# Fitting a nanobody to a bacterial acyl dehydratase

An arginine stands on one strand of this bacterial acyl dehydratase, in a site that also offers a glutamate, an isoleucine and a methionine. Here a script makes one swap at a time in a nanobody against that site, always building on the best design so far. Every structure and outcome comes from computing and comparing models, and none is measured.

Target sequence: MVGKAGEPRTAATPISAARIQLFAAMVRDGNRSYWDAEFARQRWGGLLAPPALLMGWLVPPPWQPGGRPPTASLALRVPLPGTTFINAANVVEFLHPILEGDRLTAIEELVSVSPEKRTRLGAGHFVETLETYRRQDGAVVAMSRNTLFRFTPESLP

Starting nanobody: QVQLVESGGGLVQAGGSLRLSCAASGYTSSIDEVGWYRQAPGKERELVAGILTRSGVPYYADSVKGRFTISRDNAKNTVYLQMNSLKPEDTAVYYCAAEERRRGLRQYWGQGTQVTVSS

Computed backbone of the complex, before any changes:
Amino acid sequence: MVGKAGEPRTAATPISAARIQLFAAMVRDGNRSYWDAEFARQRWGGLLAPPALLMGWLVPPPWQPGGRPPTASLALRVPLPGTTFINAANVVEFLHPILEGDRLTAIEELVSVSPEKRTRLGAGHFVETLETYRRQDGAVVAMSRNTLFRFTPESLP
Amino acid sequence: QVQLVESGGGLVQAGGSLRLSCAASGYTSSIDEVGWYRQAPGKERELVAGILTRSGVPYYADSVKGRFTISRDNAKNTVYLQMNSLKPEDTAVYYCAAEERRRGLRQYWGQGTQVTVSS
């Protein structure tokens, strides 16, 4: 399984100012890069997509004509005994600003699967994936390294 | 530490075919992806196709889907771009690029090979 890749995924729509500003409003972030198009254009070349929303740009709607595409991470498809999981770590490296109008494509790769480890949550395996985000011209704009812990829970009350 | 050498470019009439090769040498075991990019005069460089070295999964720019095929010969450390149904707008210098991503992004570029499609 190590070295396997998921199918490339392309965002259904370009990043919109409406989605940027709805998120900024929801978290009460007044950063001019999200709100002031002239300022953002001068500073970044366009309205800035919030870094915290990176993974959200590729989440399909809960429903759509023709059905929702599969969204399961490669980390959940590794044949391991535990079906319960948590995100243990995520590190994102941003290489270029992501802007209004960008349409992102992402490819996920399985980097590693740990031997069995014992934790307070139970025995399980750490699964590391790398997701590479490209804009429409092929430039890598971000890389997300995620570590998922797949485990069998300890006895429940 | 990775060197890339492109070959196979040339002059071809519209509707014709060419096959580009990208031979990799040096310390290639850490390469996660090899891609083809092109740059036409007065335009920015753009991605044409890429292939993940470990899984073999290819992907393509919309402008070339169905006409171009990227493939890899693991034994020769060589990536190919088969270009069919060529159009004058495919005229460009084609560059091979290799990427390491697992310990930060590092890119290696070839010197390019000219493809000219006459009408």
């Amino acid at each position: 399984m190590v070295g396997k890749a998921g199918e490339p995924r392309t965002a259904a729509t370009p990043i919109s100012a409406a989605r940027i500003q709805l998120f900024a409003a929801m978290v009460r972030d007044g950063n001019r890069s999200y709100w002031d198009a002239e300022f953002a254009r001068q500073r970044w070349g366009g309205l800035l997509a919030p870094p915290a929303l990176l993974m959200g740009w590729l989440v399909p709607p809960p429903w759509q004509p023709g059905g929702r595409p599969p969204t399961a991470s490669l980390a959940l498809r590794v044949p391991l005994p535990g079906t319960t999981f948590i995100n243990a770590a995520n590190v994102v490296e941003f290489l270029h600003p992501i802007l209004e109008g960008d349409r992102l494509t992402a490819i996920e790769e399985l980097v590693s699967v740990s031997p069995e480890k014992r934790t307070r949550l139970g025995a399980g395996h750490f699964v590391e994936t790398l997701e590479t985000y490209r804009r429409q011209d092929g430039a890598v704009v971000a890389m997300s390294r995620n570590t998922l812990f797949r485990f069998t829970p300890e006895s429940l009350p | 530490q990775v060197q890339l050498v492109e070959s196979g470019g040339g002059l071809v009439q519209a509707g014709g075919s060419l096959r580009l090769s990208c031979a990799a040498s040096g310390y290639t075991s850490s390469i996660d992806e090899v891609g083809w990019y092109r740059q036409a005069p007065g335009k920015e460089r753009e991605l044409v196709a890429g292939i993940l070295t470990r899984s073999g999964v290819p992907y393509y720019a919309d402008s070339v889907k169905g006409r171009f095929t990227i493939s890899r010969d693991n034994a020769k450390n060589t990536v190919y771009l088969q270009m069919n149904s060529l159009k004058p707008e495919d005229t460009a210098v084609y560059y091979c690029a290799a990427e390491e991503r697992r310990r930060g992004l590092r890119q290696y570029w070839g010197q390019g090979t000219q493809v000219t499609v006459s009408s």

Residues are numbered sequentially along each chain, not by an antibody scheme. The arginine is the target's Arg134. At the start, it forms salt bridges with the binder's Glu33 and Glu99 and hydrogen bonds with the binder's Tyr37 and Tyr59.

## 1. R101L

Does R101L, in CDR3, raise, lower or preserve predicted binding? It lowers it sharply.

The binder's Arg101 forms a salt bridge with the target's Glu109, hydrogen-bonds to Thr132 and rests against Met143, though it also brings positive charge near Arg134. Leucine cannot make those polar side-chain bonds, which may be why this mutant has no reliably modelled position on the target.

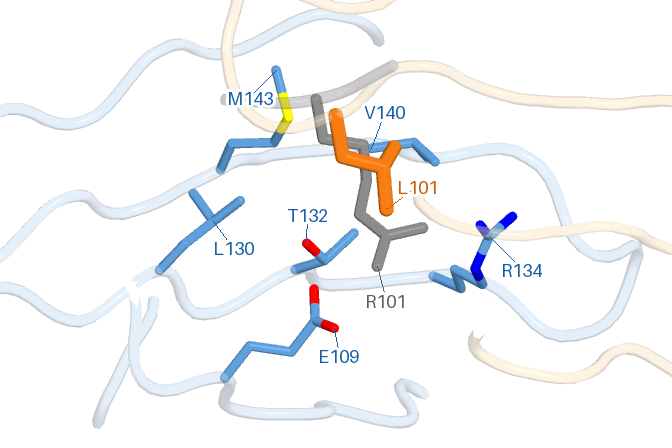
R101L, with the old side chain gray, the new one orange, and target residues including Glu109, Arg134 and Met143 blue. Only one of the repeated predictions is pictured each time, with dashes for its possible hydrogen bonds; some don't hold up in repeat predictions, and the text doesn't count them.

## 2. S55Y

True or false: the S55Y mutant is predicted to bind less tightly than the best design so far. True, and by a wide margin.

Ser55 in CDR2 lies against Lys4, in a loop near the target's N-terminus. Tyrosine may be too bulky there, but the modelled complex is too uncertain to show its contacts.

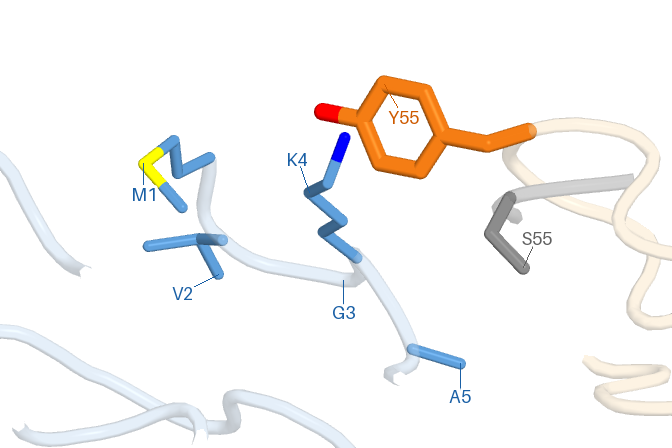
S55Y beside the target's Met1 through Ala5.

## 3. S55F

Where does S55F land relative to the best design so far? Far below it in the predictions.

Phenylalanine also replaces serine's contact with the target's Lys4 with no dependable fit. Since it lacks tyrosine's hydroxyl, that group is unlikely to be the main problem.

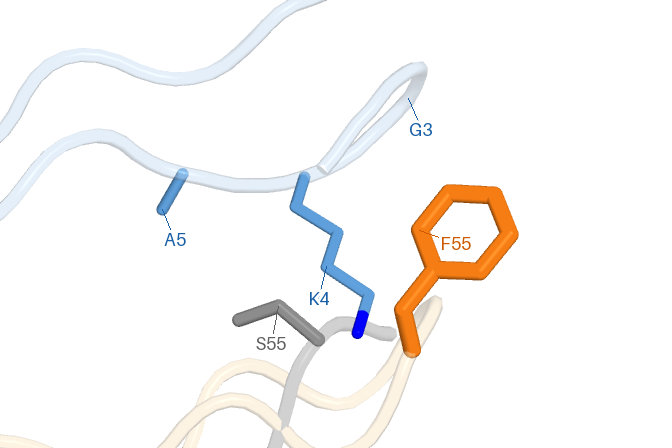
S55F with the target's Gly3, Lys4 and Ala5.

## 4. Q107R

Is Q107R expected to strengthen, weaken or preserve binding? It is expected to weaken it.

Gln107 in CDR3 makes no lasting contact with the target. Arginine puts a positive charge close to the target's Arg134, and the repulsion probably outweighs the loss of an unfavorable pairing between binder Glu44 and target Asp137.

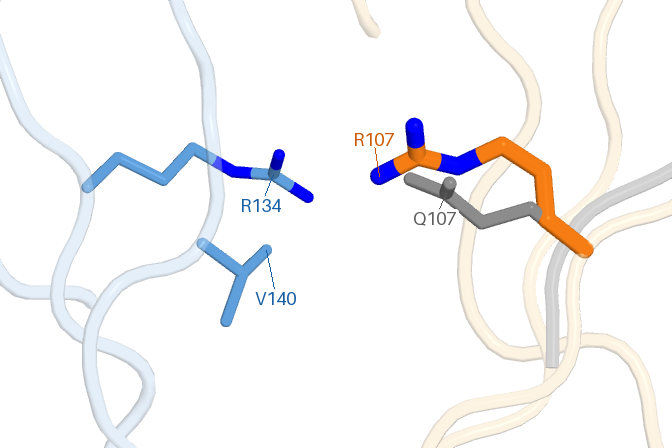
Q107R with the target's Arg134 and Val140.

## 5. D32Q

True or false: D32Q loosens predicted binding. True, it does.

Aspartate and glutamine at this CDR1 position both merely graze the target's Glu109. The swap removes a negative charge, but the contacts do not explain the drop.

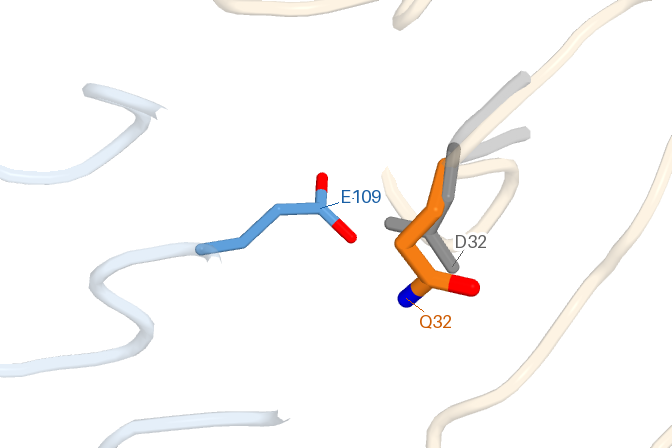
D32Q with the target's Glu109.

## 6. S55K

Where does S55K fall against the best design so far? Its computed binding is far weaker.

Lysine puts a long, positive side chain where serine meets the target's Lys4, and no trustworthy arrangement emerges. Repulsion could contribute, but the uncharged rings also fail, so size is the simpler inference.

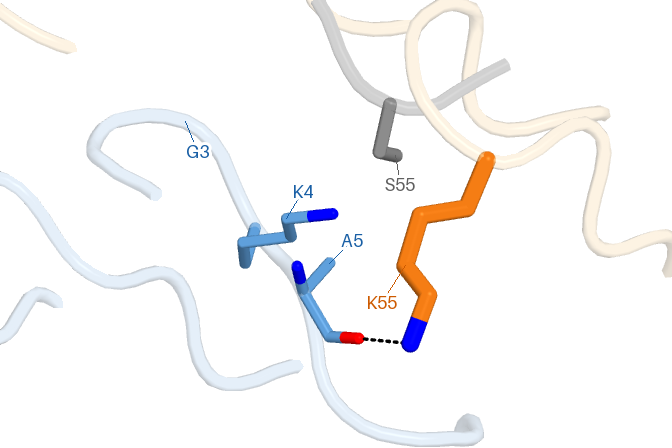
S55K with the target's Gly3, Lys4 and Ala5.

## 7. R101M

Does R101M raise, lower or preserve modelled affinity? It lowers it greatly.

Methionine has much of arginine's reach but cannot replace its bonds to the target's Glu109 and Thr132. As with leucine, the nanobody's placement becomes uncertain, suggesting that the starting design depends on those bonds.

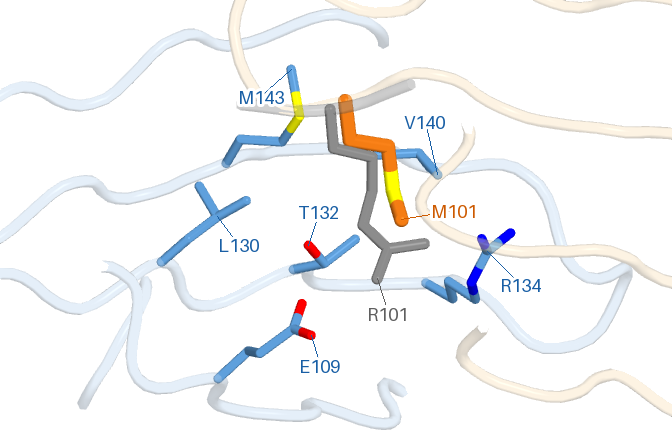
R101M among target residues including Glu109, Thr132 and Met143.

## 8. E33W

True or false: the E33W mutant is predicted to bind less tightly than the best design so far. False; it is predicted to bind more tightly, and the swap is carried forward.

This CDR1 position gives up its salt bridge with the target's Arg134, and tryptophan lies against both that arginine and Ile107. A broad ring can cover an aliphatic side chain and an arginine's flat face, which plausibly repays the lost charge pair. Nearby, the binder's Tyr59 shifts from target Ile107 to Thr105 and loses its hydrogen bond to Arg134. Binder Glu44 also no longer sits near the like charge of target Asp137.

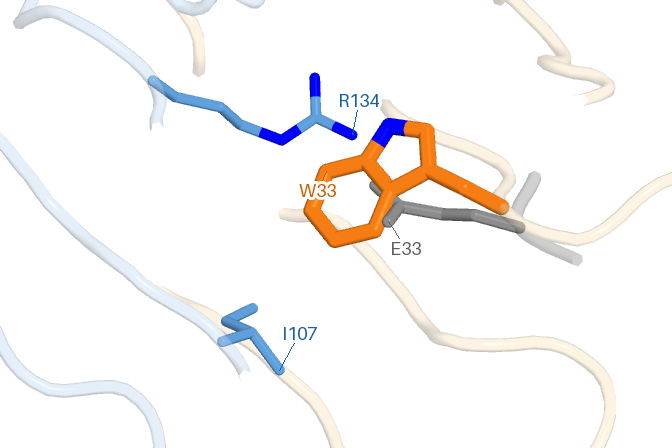
E33W with the target's Ile107 and Arg134.

## 9. R101L with Trp33

Where does R101L land now that the best design so far carries Trp33? Above it in predicted binding, so this swap is kept too.

Leucine keeps the contact with the target's Met143 and the backbone hydrogen bond to Arg145. It loses the bonds to Glu109 and Thr132, but also removes a positive charge beside Arg134. Elsewhere, binder Leu47 gains a backbone hydrogen bond with target Gln136.

Only position 33 separates this mutant from the first. Perhaps Glu33 offsets the neighboring arginines, and without it Arg101 becomes a liability. A swap's effect can reverse when its surroundings change.

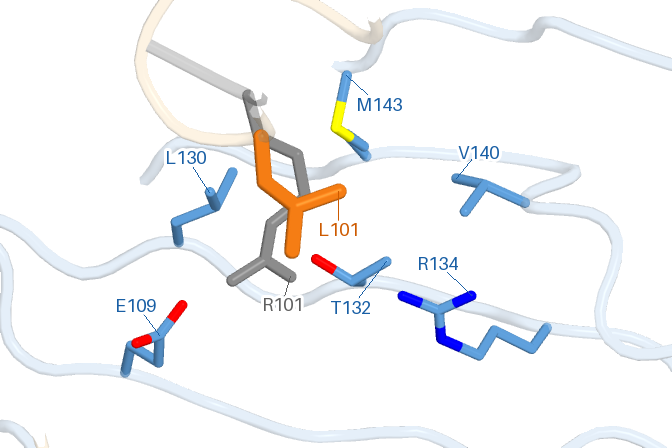
R101L among target residues including Thr132, Arg134 and Met143.

## 10. G104R

Does G104R increase, reduce or preserve predicted binding? It roughly preserves it, and the swap is not kept.

Gly104 in CDR3 skims the target's Met143 and Arg145, while arginine only brushes Arg145. The added side chain seems to find little to hold.

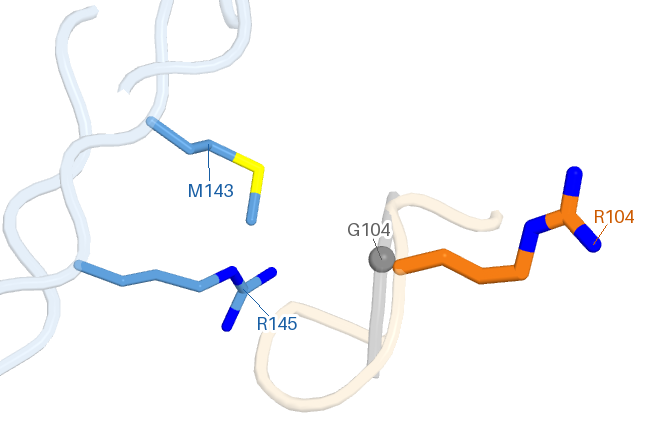
G104R with the target's Met143 and Arg145.

## 11. L101I

True or false: L101I weakens computed binding. False; it is roughly equal, and leucine stays.

Isoleucine branches closer to the backbone. It makes only glancing contact with the target's Leu130, Thr132, Arg134, Met143 and Arg145, without leucine's firmer packing or backbone bond. Hydrophobic character may matter more here than exact shape.

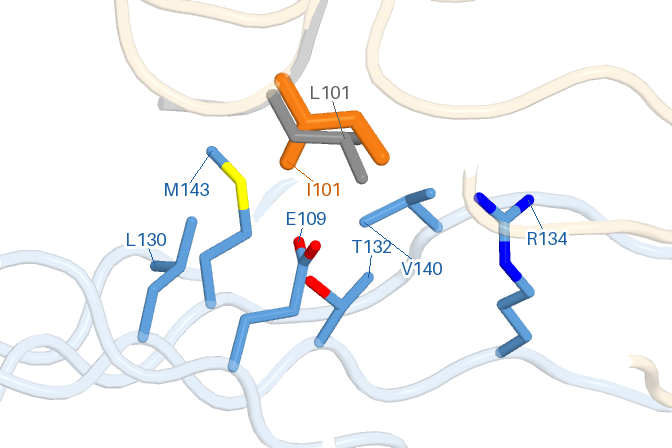
L101I among target residues including Leu130, Thr132 and Met143.

## 12. L52P

Where does L52P stand relative to the best design so far? Below it in predicted binding.

Leu52 in CDR2 presses against the target's Ile107 and Glu109, which proline hardly reaches. Proline also constrains the backbone, and the loop appears to shift: binder Ser55 and Val57 find new contacts near the target's N-terminus. These apparently cannot make up for the lost packing, Val57's departure from target Pro8, and a broken salt bridge between binder Arg102 and target Glu109.

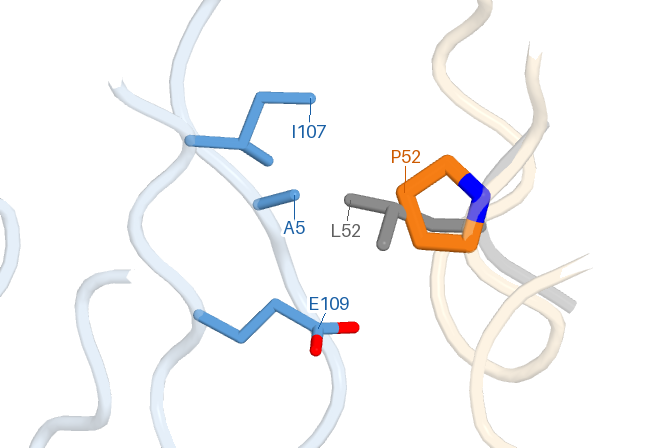
L52P with the target's Ala5, Ile107 and Glu109.

## 13. S55F with Trp33 and Leu101

Does S55F raise, lower or preserve predicted binding in this new setting? It again lowers it sharply.

This time phenylalanine's contacts can be seen: it touches the target's Gly3, Ala5 and Glu109 as well as serine's partner, Lys4. The extra contacts do not explain the loss, though making room for a ring may strain the overall fit.

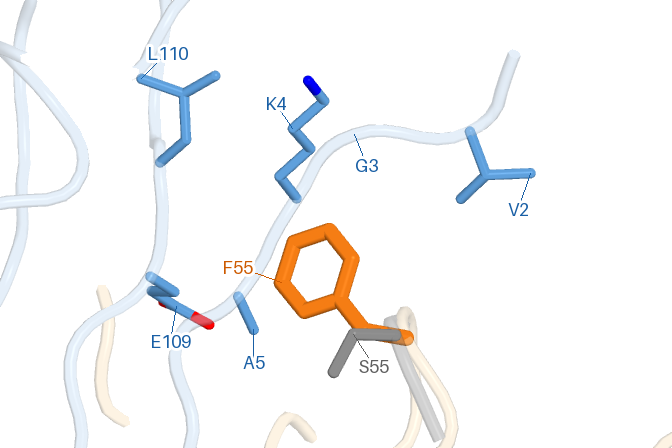
S55F among target residues including Gly3, Lys4, Ala5 and Glu109.

## 14. L101N

True or false: the L101N mutant is expected to bind less tightly than the best design so far. True.

Asparagine is close to leucine in size, but polar. It keeps the backbone bond to the target's Arg145 and leans on Leu130 instead of Met143. Binder Arg102 loses its bonds to target Glu109 and Arg145, and binder Leu47 its bond to target Gln136. A nonpolar residue at 101 may help seat this version of CDR3.

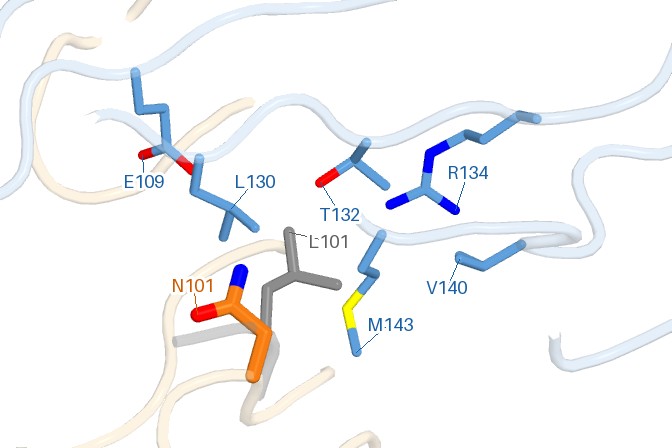
L101N among target residues including Glu109, Leu130 and Met143.

## 15. W33M

Where does W33M land against the best design so far? About level in the predictions, so tryptophan stays.

Methionine still lies along the target's Arg134 but lets go of Ile107, while binder Glu46 and Leu47 pick up contacts with target Asp137. An aromatic ring therefore seems optional if a sizable nonpolar side chain covers the arginine.

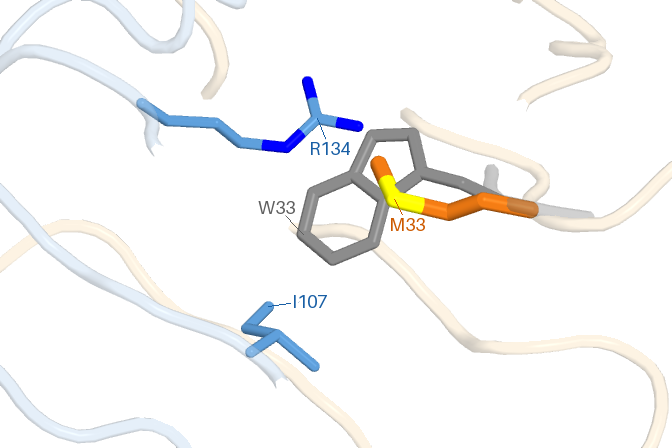
W33M with the target's Ile107 and Arg134.

## 16. L105Y

Does L105Y tighten, loosen or preserve modelled binding? It leaves it about the same, and leucine stays.

Either side chain at this CDR3 position nestles against the target's Leu95 and Val140, so that greasy patch seems to accept different shapes. Losses elsewhere, including the salt bridge from binder Asp62 to target Arg103, bring no clear net cost.

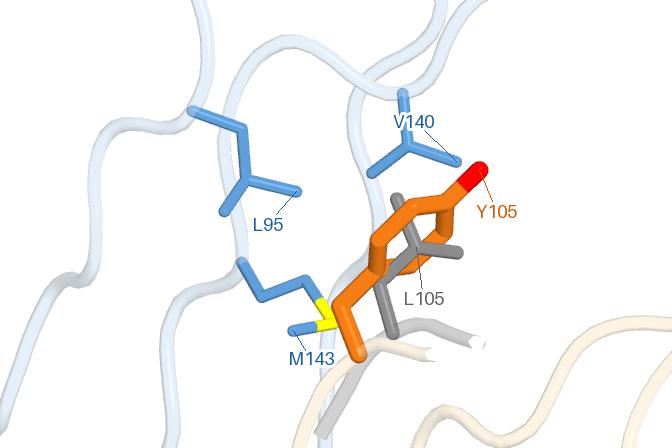
L105Y with the target's Leu95, Val140 and Met143.

## 17. P58E

True or false: P58E reduces predicted affinity. False; it is about equal, and proline stays.

Both residues at this CDR2 position sit at the fringe, scarcely meeting the target's Pro8. Binder Ser55 gains contact with target Ala5 while binder Trp33 loses target Ile107, changes that may offset each other.

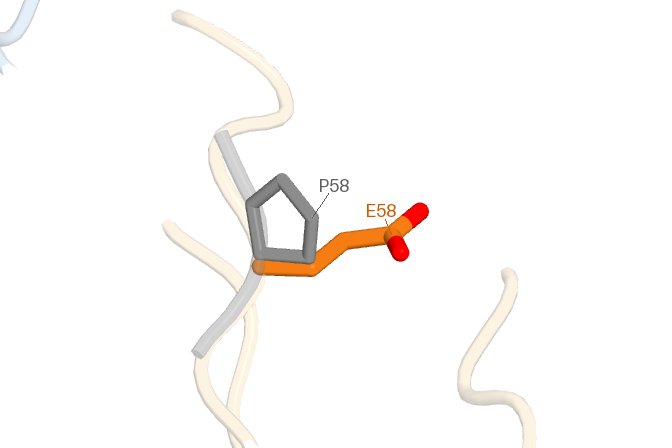
P58E, with no target residue close enough to be drawn.

## What this target wants

The best design overall carries E33W and R101L, and its predicted binding is far better than the starting nanobody's.

Final sequence: QVQLVESGGGLVQAGGSLRLSCAASGYTSSIDWVGWYRQAPGKERELVAGILTRSGVPYYADSVKGRFTISRDNAKNTVYLQMNSLKPEDTAVYYCAAEELRRGLRQYWGQGTQVTVSS

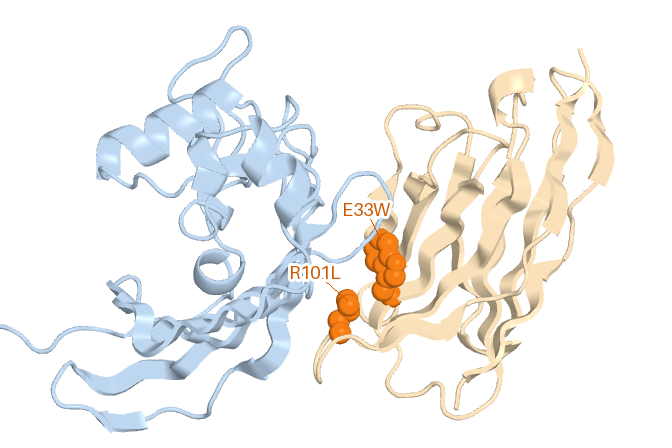
The final complex, with the target pale blue, the binder pale orange, and the changed side chains, Trp33 and Leu101, as orange spheres.

The predictions favor covering the target's Arg134 with tryptophan or methionine at binder position 33, while binder Glu99 supplies the salt bridge. With Trp33 in place, they favor leucine or isoleucine at 101, near the target's Met143. They also favor leucine at 52 against target Ile107, a small serine at 55, and leucine or tyrosine at 105 on target Leu95 and Val140. Around these, the model pairs binder Arg45, Asp62 and Arg102 with target Asp137, Arg103 and Glu109 respectively, though no swap tests those binder positions directly.

The predictions disfavor large side chains at binder position 55, proline at 52, glutamine at 32, asparagine at 101 and added positive charge near the target's Arg134. They also argue against making position 101 nonpolar while Glu33 remains.